Antibody recognition of a bacterial cyclic diguanosine monophosphate-binding protein

The target was a bacterial cyclic diguanosine monophosphate-binding protein: MTERRRFSRIIYQAPALIEQGDSVMQATIQDLSLHGLRLQTEDAKSLDLSLPVEVGFSFTQSEQVVQLRASIVLITGNEIRLKINNIDLESISQLKRFIELNVGNDELLHRELEHLANLGEE

The starting antibody Fv, numbered sequentially along each chain, was: VH: EVQLVESGGGLVQPGGSLRLSCAASGFTFSGFYLNWVRQAPGKGLEWVGEILGENDGYTTHYAESVKGRFTISRDDSKNSLYLQMNSLKTEDTAVYYCARLRSYIPYPPGTPTGIVPWGQGTTVTVSS VL: DIVMTQTPLSLSVTPGQPASISCKSSQSLVDSNGITYLNWVLQKPGQSPQRLIYEASNRLSGVPDRFSGSGSGTDFTLKISRVEAEDVGVYYCMQTLGLITFGQGTKLEIK

The predicted pose of the binder on its target:
């Protein structure tokens, strides 16, 4: 049985900040893709699902911050699933690099890059 | 609890100097853009200036009314923001607040969760 | 140098009645990503300011749904559908697109 996904999800655990309005909370990334993130936080219930969030984190061995704006897809207990809406060129370059380094199948990488090109056309 | 607390206000003569401090408790300043805002007696809010984070080289910007006289600095290791006020004028009399006003989230090692409020303010009076 | 102009500068409202505050900016507050950098701030008597609304229409956590923000470009409105005694204070619009500037403030009182 073949599992189908739009984007590969890379398991990656690292601290992140989530901001909504004046509220800032600490979270832990659980996985990420070119399209979304899954995070854990004890303060998930304080988020308004109808409003966007800003997310910040850094990849290991990088001093540069990845910043992105996301919408909340789902909150389940302490888990937050986010869809990336906006991400600047420097941040998307870091995300692309991370995914390229962690995808071990050239066909899968090619498919991911094709989907990313469609996201960037907006 | 997450708080910003201003201190260092007082009475000073025109032409004098004063240094204000803002200390964070319950969270870490590192990476946040921080601002000074003032309010003269019976008047509205007036932005004084800002200091960006480490990743932006701690760049500062000032309102024209204070440029050249006021200097903003920060010490992230002490979770403290400073406002050095020189050549004070009577029109600088105000309650001074520190606040986080812009949305910007750098990498956040160990920052506690919470709403980052405005501080309670510290009063500066410039009079003869 | 973005000028923010509020009208009216003072409101006196019977409890339970609506209130409306206008804010106009000297230039568009919308960036190239379509994000609007207009905020509403309330200062209650004897208190520090607090943000109520960001990005023109997004209420902060804990802000009652009787508060609503609207507008785009240069023209913005804060509405309170039914004013309550706790709503008294001075309301400011604030832009964060450029160097930060505030409107003059609108004092809301109960009559």
């Amino acid at each position: 049985m073949t599992e189908r996904r739009r984007f590969s999800r890379i398991i990656y655990q690292a601290p992140a900040l989530i901001e909504q309005g004046d509220s800032v909370m600490q979270a832990t990334i659980q996985d990420l893709s070119l399209h979304g993130l899954r995070l854990q936080t004890e303060d998930a219930k304080s988020l308004d699902l109808s409003l966007p969030v800003e997310v910040g984190f850094s990849f290991t061995q990088s001093e540069q911050v990845v910043q992105l704006r996301a919408s909340i897809v789902l909150i389940t207990g302490n888990e937050i699933r986010l869809k990336i809406n906006n991400i600047d060129l420097e941040s998307i370059s870091q995300l692309k690099r991370f995914i390229e380094l962690n995808v071990g199948n050239d066909e899968l990488l090619h498919r991911e890059l094709e989907h990313l090109a469609n996201l960037g056309e907006e | 609890e997450v708080q910003l607390v201003e201190s260092g206000g007082g009475l000073v003569q025109p032409g004098g100097s004063l240094r204000l401090s803002c200390a964070a408790s319950g969270f870490t300043f590192s990476g946040f853009y921080l601002n000074w805002v003032r309010q003269a007696p019976g008047k509205g809010l007036e932005w004084v200036g800002e200091i960006l984070g480490e990743n932006d080289g701690y760049t500062t910007h000032y309102a024209e009314s204070v440029k050249g006289r006021f200097t903003i600095s920060r010490d992230d290791s002490k979770n403290s923001l400073y406002l050095q006020m020189n050549s004070l004028k009577t029109e600088d009399t105000a309650v001074y607040y520190c606040a986080r006003l812009r949305s910007y989230i750098p990498y956040p090692p160990g920052t506690p969760t919470g709403i980052v409020p405005w501080g309670q303010g510290t009063t500066v009076t410039v009079s003869s | 140098d973005i000028v923010m102009t509020q009208t009216p500068l003072s409101l006196s409202v019977t409890p339970g009645q609506p209130a409306s505050i206008s804010c106009k900016s000297s230039q568009s507050l919308v960036d190239s990503n379509g994000i609007t950098y207009l905020n509403w701030v309330l200062q209650k008597p004897g208190q520090s300011p607090q943000r109520l609304i960001y990005e023109a229409s997004n209420r902060l956590s804990g802000v009652p749904d009787r508060f609503s923000g609207s507008g785009s470009g240069t023209d913005f409105t804060l509405k309170i559908s039914r004013v309550e005694a706790e709503d008294v204070g001075v309301y400011y619009c604030m832009q964060t697109l450029g160097l930060i500037t505030f409107g003059q403030g609108t004092k809301l009182e109960i009559k």

Every structure and every effect on binding described here came from a computer model, and none was measured.

The first trial changed heavy Arg100 to Tyr and heavy Gly114 to Ile, both in CDR-H3, and gave a poorer predicted binder than the starting design, which served as the reference. The arginine had formed a salt bridge with target Glu19, and the glycine a hydrogen bond between its backbone and that of target Val24. The variant could not be placed reliably. Neutral tyrosine cannot replace an ion pair, which may have contributed.

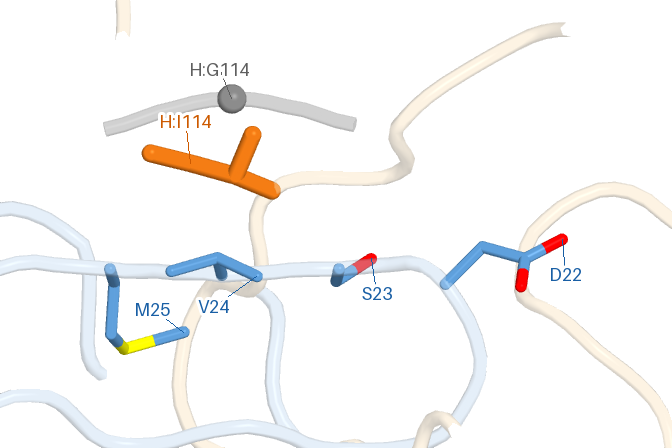
Heavy Gly114 to Ile is overlaid on the earlier pose, with the old residue gray, the new one orange and target Asp22, Ser23, Val24 and Met25 blue. The close-ups each come from a single predicted structure, whose polar contacts are dashed; the text goes by what most predictions agree on, which may be fewer bonds.

Heavy Gly110 to Glu with heavy Thr113 to Asp, in the same loop, also underperformed in silico. The glycine had only grazed target Gln26, but the threonine had rested against target Met25 and Asp43, hydrogen bonding to Asp43 and the Gln26 backbone. No dependable pose emerged, though repulsion between the new aspartate and target Asp43 was a plausible cause.

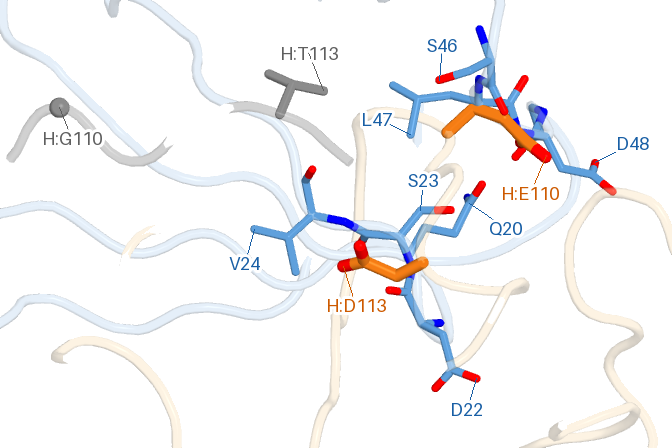
Heavy Thr113 to Asp and Gly110 to Glu are overlaid on the earlier pose, with target residues including Asp22, Val24 and Asp48.

Heavy Phe32 to Leu in CDR-H1 and heavy Thr111 to Ile in CDR-H3 together left predicted binding about the same and were not kept. Neither residue at position 32 engaged the target steadily. The threonine had touched target Leu17 and bonded through its backbone to target Gln26, whereas isoleucine only brushed Gln26, suggesting that those contacts were dispensable.

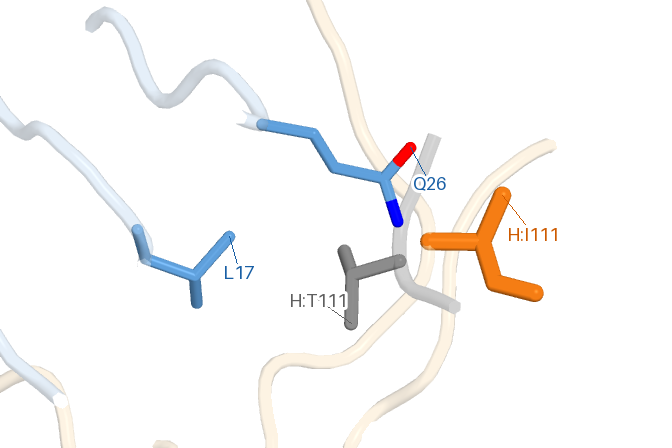
Heavy Thr111 to Ile is shown with target Leu17 and Gln26.

Changing heavy Gly110 to Ser and heavy Gly114 to Asp produced a poorer predicted binder. Its pose was uncertain, so the fate of the backbone bond to target Val24 was unknown. Losing both glycines may have restricted the loop, or the added acid may have sat badly near target Asp22.

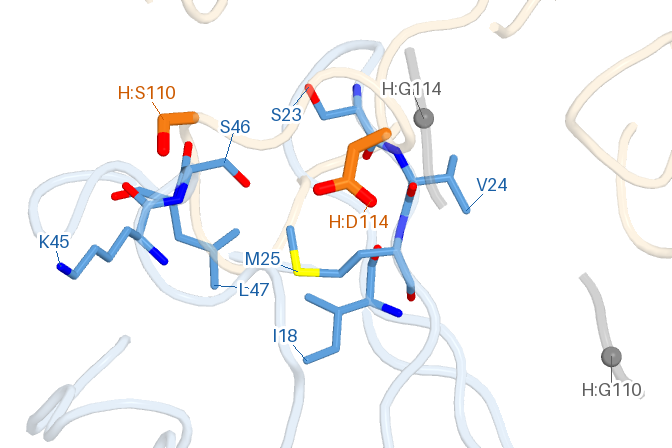
Heavy Gly114 to Asp and Gly110 to Ser are overlaid on the earlier pose, with target residues including Ser23, Val24 and Met25.

With heavy Ser103 to Phe and heavy Tyr104 to Phe in CDR-H3, the antibody underperformed in silico. The serine had hydrogen bonded to target Glu19, and the tyrosine had lain against target Gln67. Each mutation removed a hydroxyl beside a polar surface, a possible cost, although the modelled complex was too uncertain to show it.

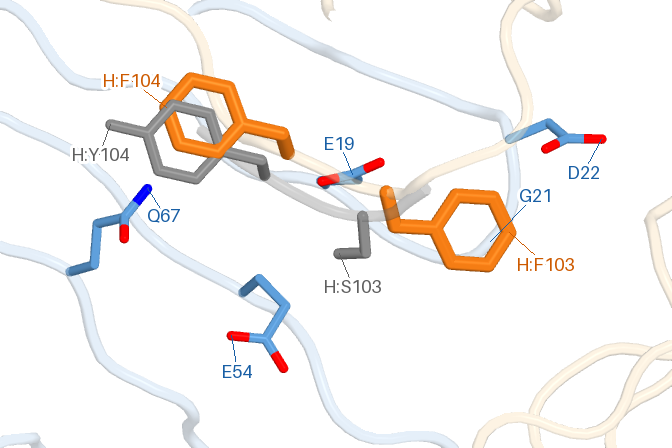
Heavy Ser103 to Phe and Tyr104 to Phe appear with target Glu19, Gly21, Asp22, Glu54 and Gln67.

Heavy Asn55 to Tyr, in CDR-H2, was a poorer predicted binder too. The asparagine had made only glancing contact with target Glu63 and Val65. An aromatic ring may have been too bulky at this margin, but no trustworthy pose supported that inference.

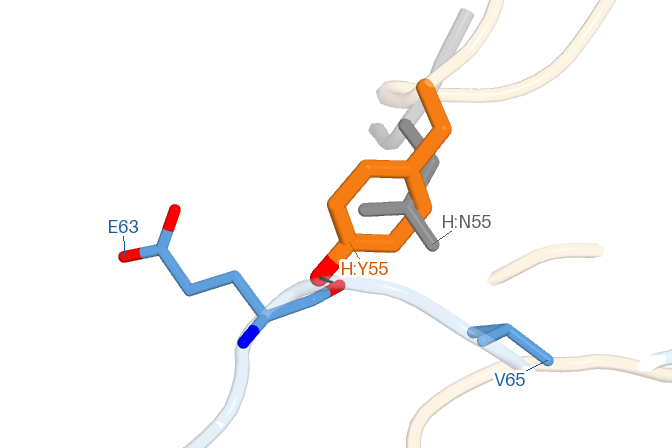
Heavy Asn55 to Tyr is shown with target Glu63 and Val65.

Heavy Arg100 to Ala, tried alone, underperformed in silico. Alanine could not form the salt bridge to target Glu19, and the antibody's placement became unreliable. Together with the tyrosine result, this suggested that the long, positive side chain mattered.

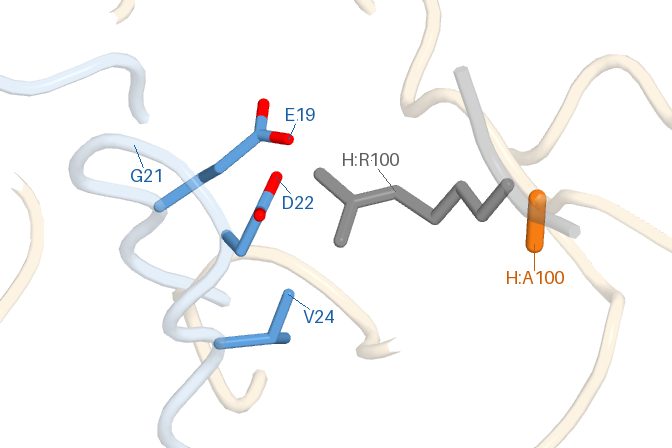
Heavy Arg100 to Ala is overlaid on the earlier pose beside target Glu19, Gly21, Asp22 and Val24.

Heavy Phe29 to Leu in CDR-H1, with heavy Ser103 to Gln, outperformed the starting design in silico and became the reference. Position 29 had no stable target contact before or after. Where serine had bonded to target Glu19, the longer glutamine bonded to target Asp22 and the Gly21 backbone. Heavy Tyr104 gained a hydrogen bond to target Gln67, while heavy Thr113 and Val116 lost theirs. The amide's reach may have suited this target loop, but neither mutation was tested alone.

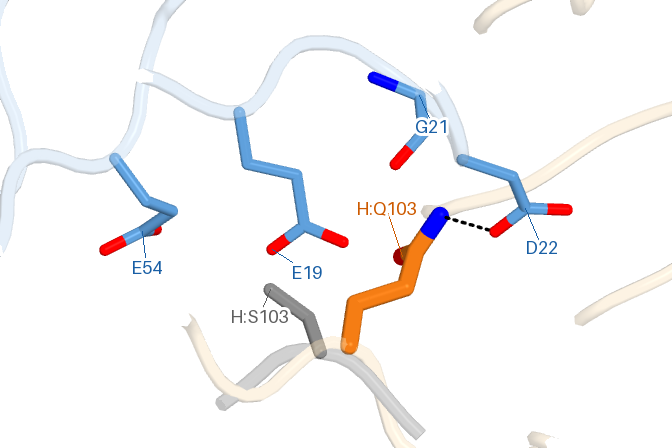
Heavy Ser103 to Gln appears with target Glu19, Gly21, Asp22 and Glu54.

Shortening heavy Ile115 to Val in CDR-H3 gave a better predicted binder, which was carried forward. Both side chains lay against target Asp22 and Ser23, and heavy Ile105 lost its backbone bond to target Gln67. These contacts did not explain the gain.

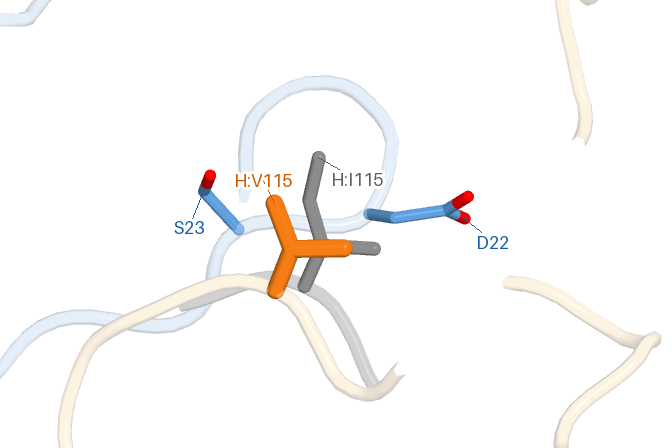
Heavy Ile115 to Val is shown with target Asp22 and Ser23.

Heavy Asn55 to Tyr was then tried on the new reference and again underperformed in silico. The asparagine now had no lasting contact, whereas tyrosine pressed against target Glu63 and Val65 and bonded to the Glu63 backbone. Heavy Tyr107 and Thr113 gained contacts too, so additional contact was no guarantee of improvement.

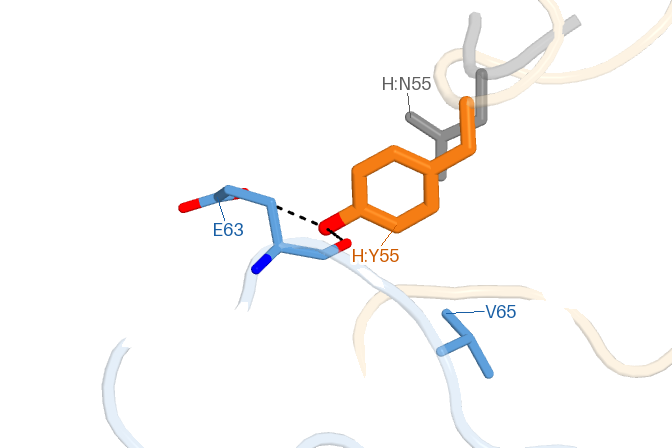
Heavy Asn55 to Tyr appears beside target Glu63 and Val65.

In CDR-L1, light Asn33 to Ser yielded a poorer predicted binder. The asparagine had skimmed target Asn86 and Gly120, while serine bonded to Asn86 through its backbone. Heavy Ile105 also regained its bond to target Gln67, leaving no evident reason for the decline.

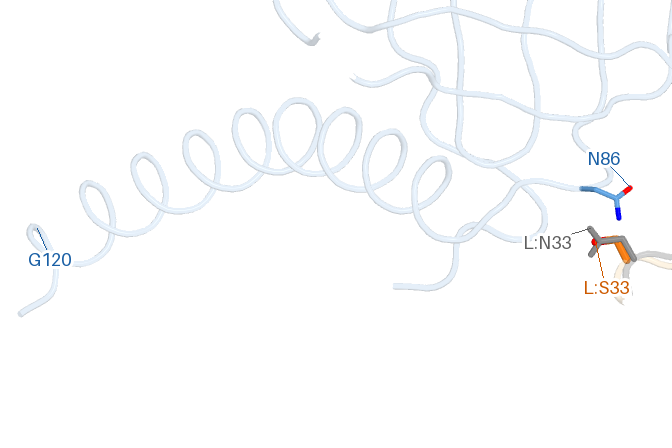
Light Asn33 to Ser is shown with target Asn86 and Gly120.

Heavy Tyr104 to His outperformed the reference in silico and replaced it. The tyrosine's backbone had by then been bonded to target Glu19, but histidine met target Glu19 and Gln67 only lightly. Meanwhile heavy Tyr107 settled against target Ser58 and hydrogen bonded to it. The smaller ring may have helped indirectly, by letting the loop shift.

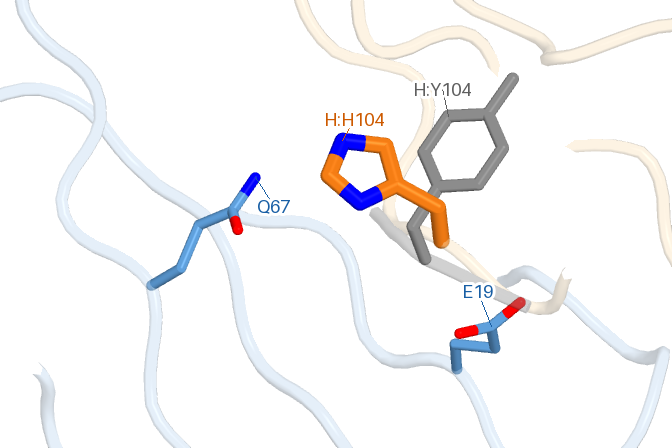
Heavy Tyr104 to His appears with target Glu19 and Gln67.

Pairing heavy Pro109 to Gly in CDR-H3 with light Tyr37 to Lys in CDR-L1 made a better predicted binder, the next reference. Neither site held a steady target contact in either form. Heavy Tyr107, however, gained packing against target Leu17 and Gly56, and its hydrogen bond moved to the Ser58 backbone. Heavy Gln103 stopped packing against target Gly21, and heavy Gly114 lost its bond to target Val24. Glycine's flexibility may have allowed this rearrangement, though the lysine's share could not be separated.

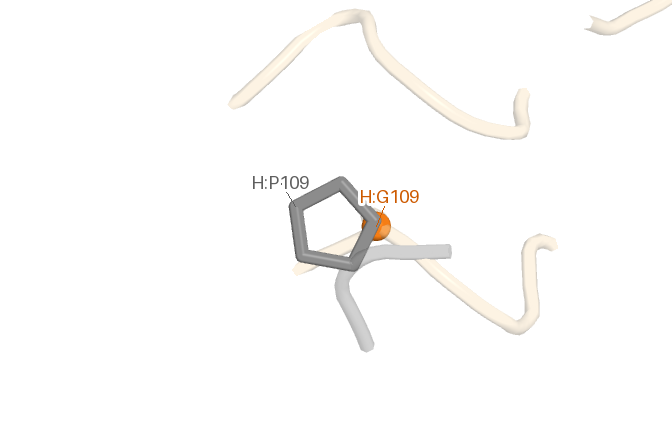
Heavy Pro109 to Gly is shown with no target residue near enough to draw.

Heavy Pro106 to Val, in CDR-H3, was a far poorer predicted binder. Proline had nestled against target Leu17 and Val24, but valine left that hydrophobic patch and scarcely reached target Gln67. Despite gains elsewhere, heavy Ile105 lost contact with target Glu19 and Gly56, and heavy Arg100 lost its bond to the target Asp22 backbone. The proline ring probably supplied both nonpolar surface and a constraint that positioned its neighbors.

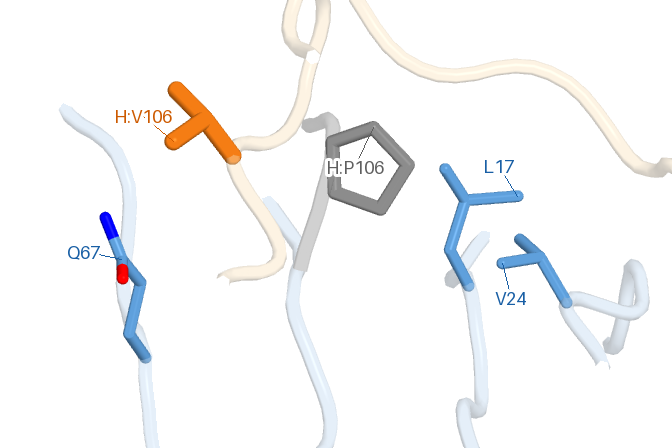
Heavy Pro106 to Val appears with target Leu17, Val24 and Gln67.

Heavy Ile105 to Tyr in CDR-H3, with light Leu60 to Val in CDR-L2, underperformed by a wide margin in silico. Isoleucine had covered target Leu17, Ile18, Glu19, Gly56 and Gln67, whereas tyrosine lay against target Glu54, Gln67 and Leu68, with a backbone bond to Gln67. Heavy Pro106 parted from target Val24, and heavy Tyr107 from target Leu17. The shorter light-chain valine retained little of leucine's contact with target Asp22. The aromatic ring may not have fitted isoleucine's site, but either mutation could have been responsible.

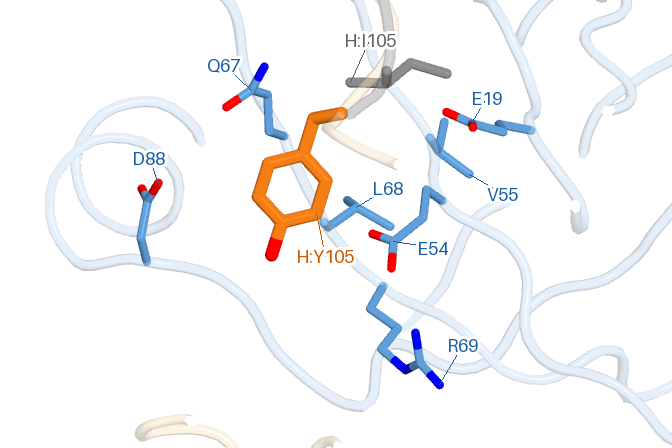
Heavy Ile105 to Tyr is shown with target residues including Glu19, Glu54, Gln67 and Leu68.

Heavy Gln103 to His with heavy Gly114 to Ile roughly matched the reference in silico and was not adopted. Histidine preserved glutamine's hydrogen bonds and leaned on target Glu19 and Gly21. Where glycine had just brushed target Asp22 and Ser23, isoleucine restored the backbone bond to target Val24. Losses at heavy Arg100, Tyr107 and Pro108 may have offset the gains. In this setting, at least, heavy position 114 did not require glycine.

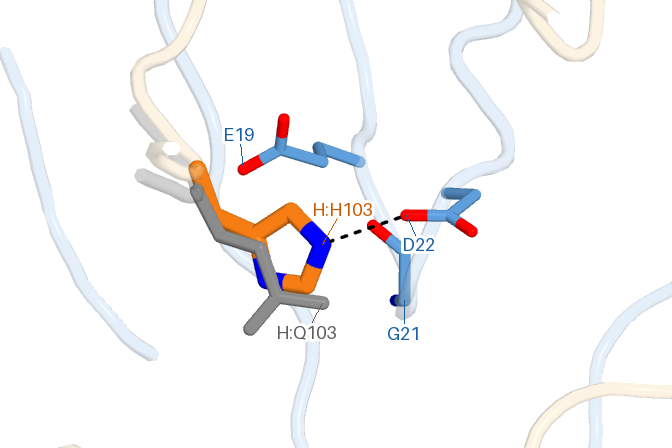
Heavy Gln103 to His appears with target Glu19, Gly21 and Asp22.

Reverting heavy Val115 to Ile made no appreciable difference to predicted binding, so valine stayed. Both residues rested on target Asp22, and valine's earlier advantage may have depended on the surrounding sequence.

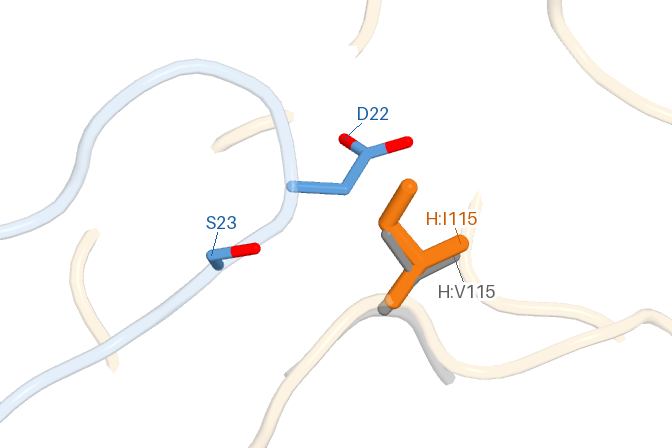
Heavy Val115 to Ile is shown with target Asp22 and Ser23.

The best design, a far better predicted binder than the start, combined heavy Phe29 to Leu, Ser103 to Gln, Tyr104 to His, Pro109 to Gly and Ile115 to Val with light Tyr37 to Lys. Its interface was confidently modelled, and its sequence was: VH: EVQLVESGGGLVQPGGSLRLSCAASGFTLSGFYLNWVRQAPGKGLEWVGEILGENDGYTTHYAESVKGRFTISRDDSKNSLYLQMNSLKTEDTAVYYCARLRQHIPYPGGTPTGVVPWGQGTTVTVSS VL: DIVMTQTPLSLSVTPGQPASISCKSSQSLVDSNGITKLNWVLQKPGQSPQRLIYEASNRLSGVPDRFSGSGSGTDFTLKISRVEAEDVGVYYCMQTLGLITFGQGTKLEIK

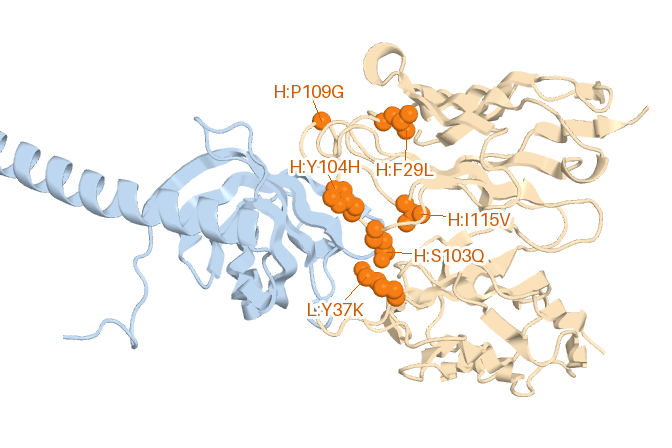
The final complex shows the target in pale blue, the antibody in pale orange and the mutated side chains as orange spheres.

Overall, the predictions favored a CDR-H3 that laid nonpolar surface across the target's strands: branched heavy Ile105 over target Leu17 and Gly56, rigid heavy Pro106 against target Leu17 and Val24, and aromatic heavy Tyr107 extending to target Ser58 and Val65. Around this core they favored complementary charges, pairing heavy Arg100 with target Glu19, light Arg51 with target Asp22, and light Glu55 with target Arg69. The target loop at Gly21 and Asp22 suited a hydrogen-bonding glutamine or histidine at heavy 103, with valine or isoleucine at heavy 115. Histidine was preferred to tyrosine at heavy 104. The predictions disfavored removing heavy Arg100 or Pro106 and placing tyrosine at heavy 55. Less certainly, because the mutations came in pairs, they also argued against acidic residues at heavy 110, 113 and 114, phenylalanines at heavy 103 and 104, and tyrosine at heavy 105 combined with valine at light 60.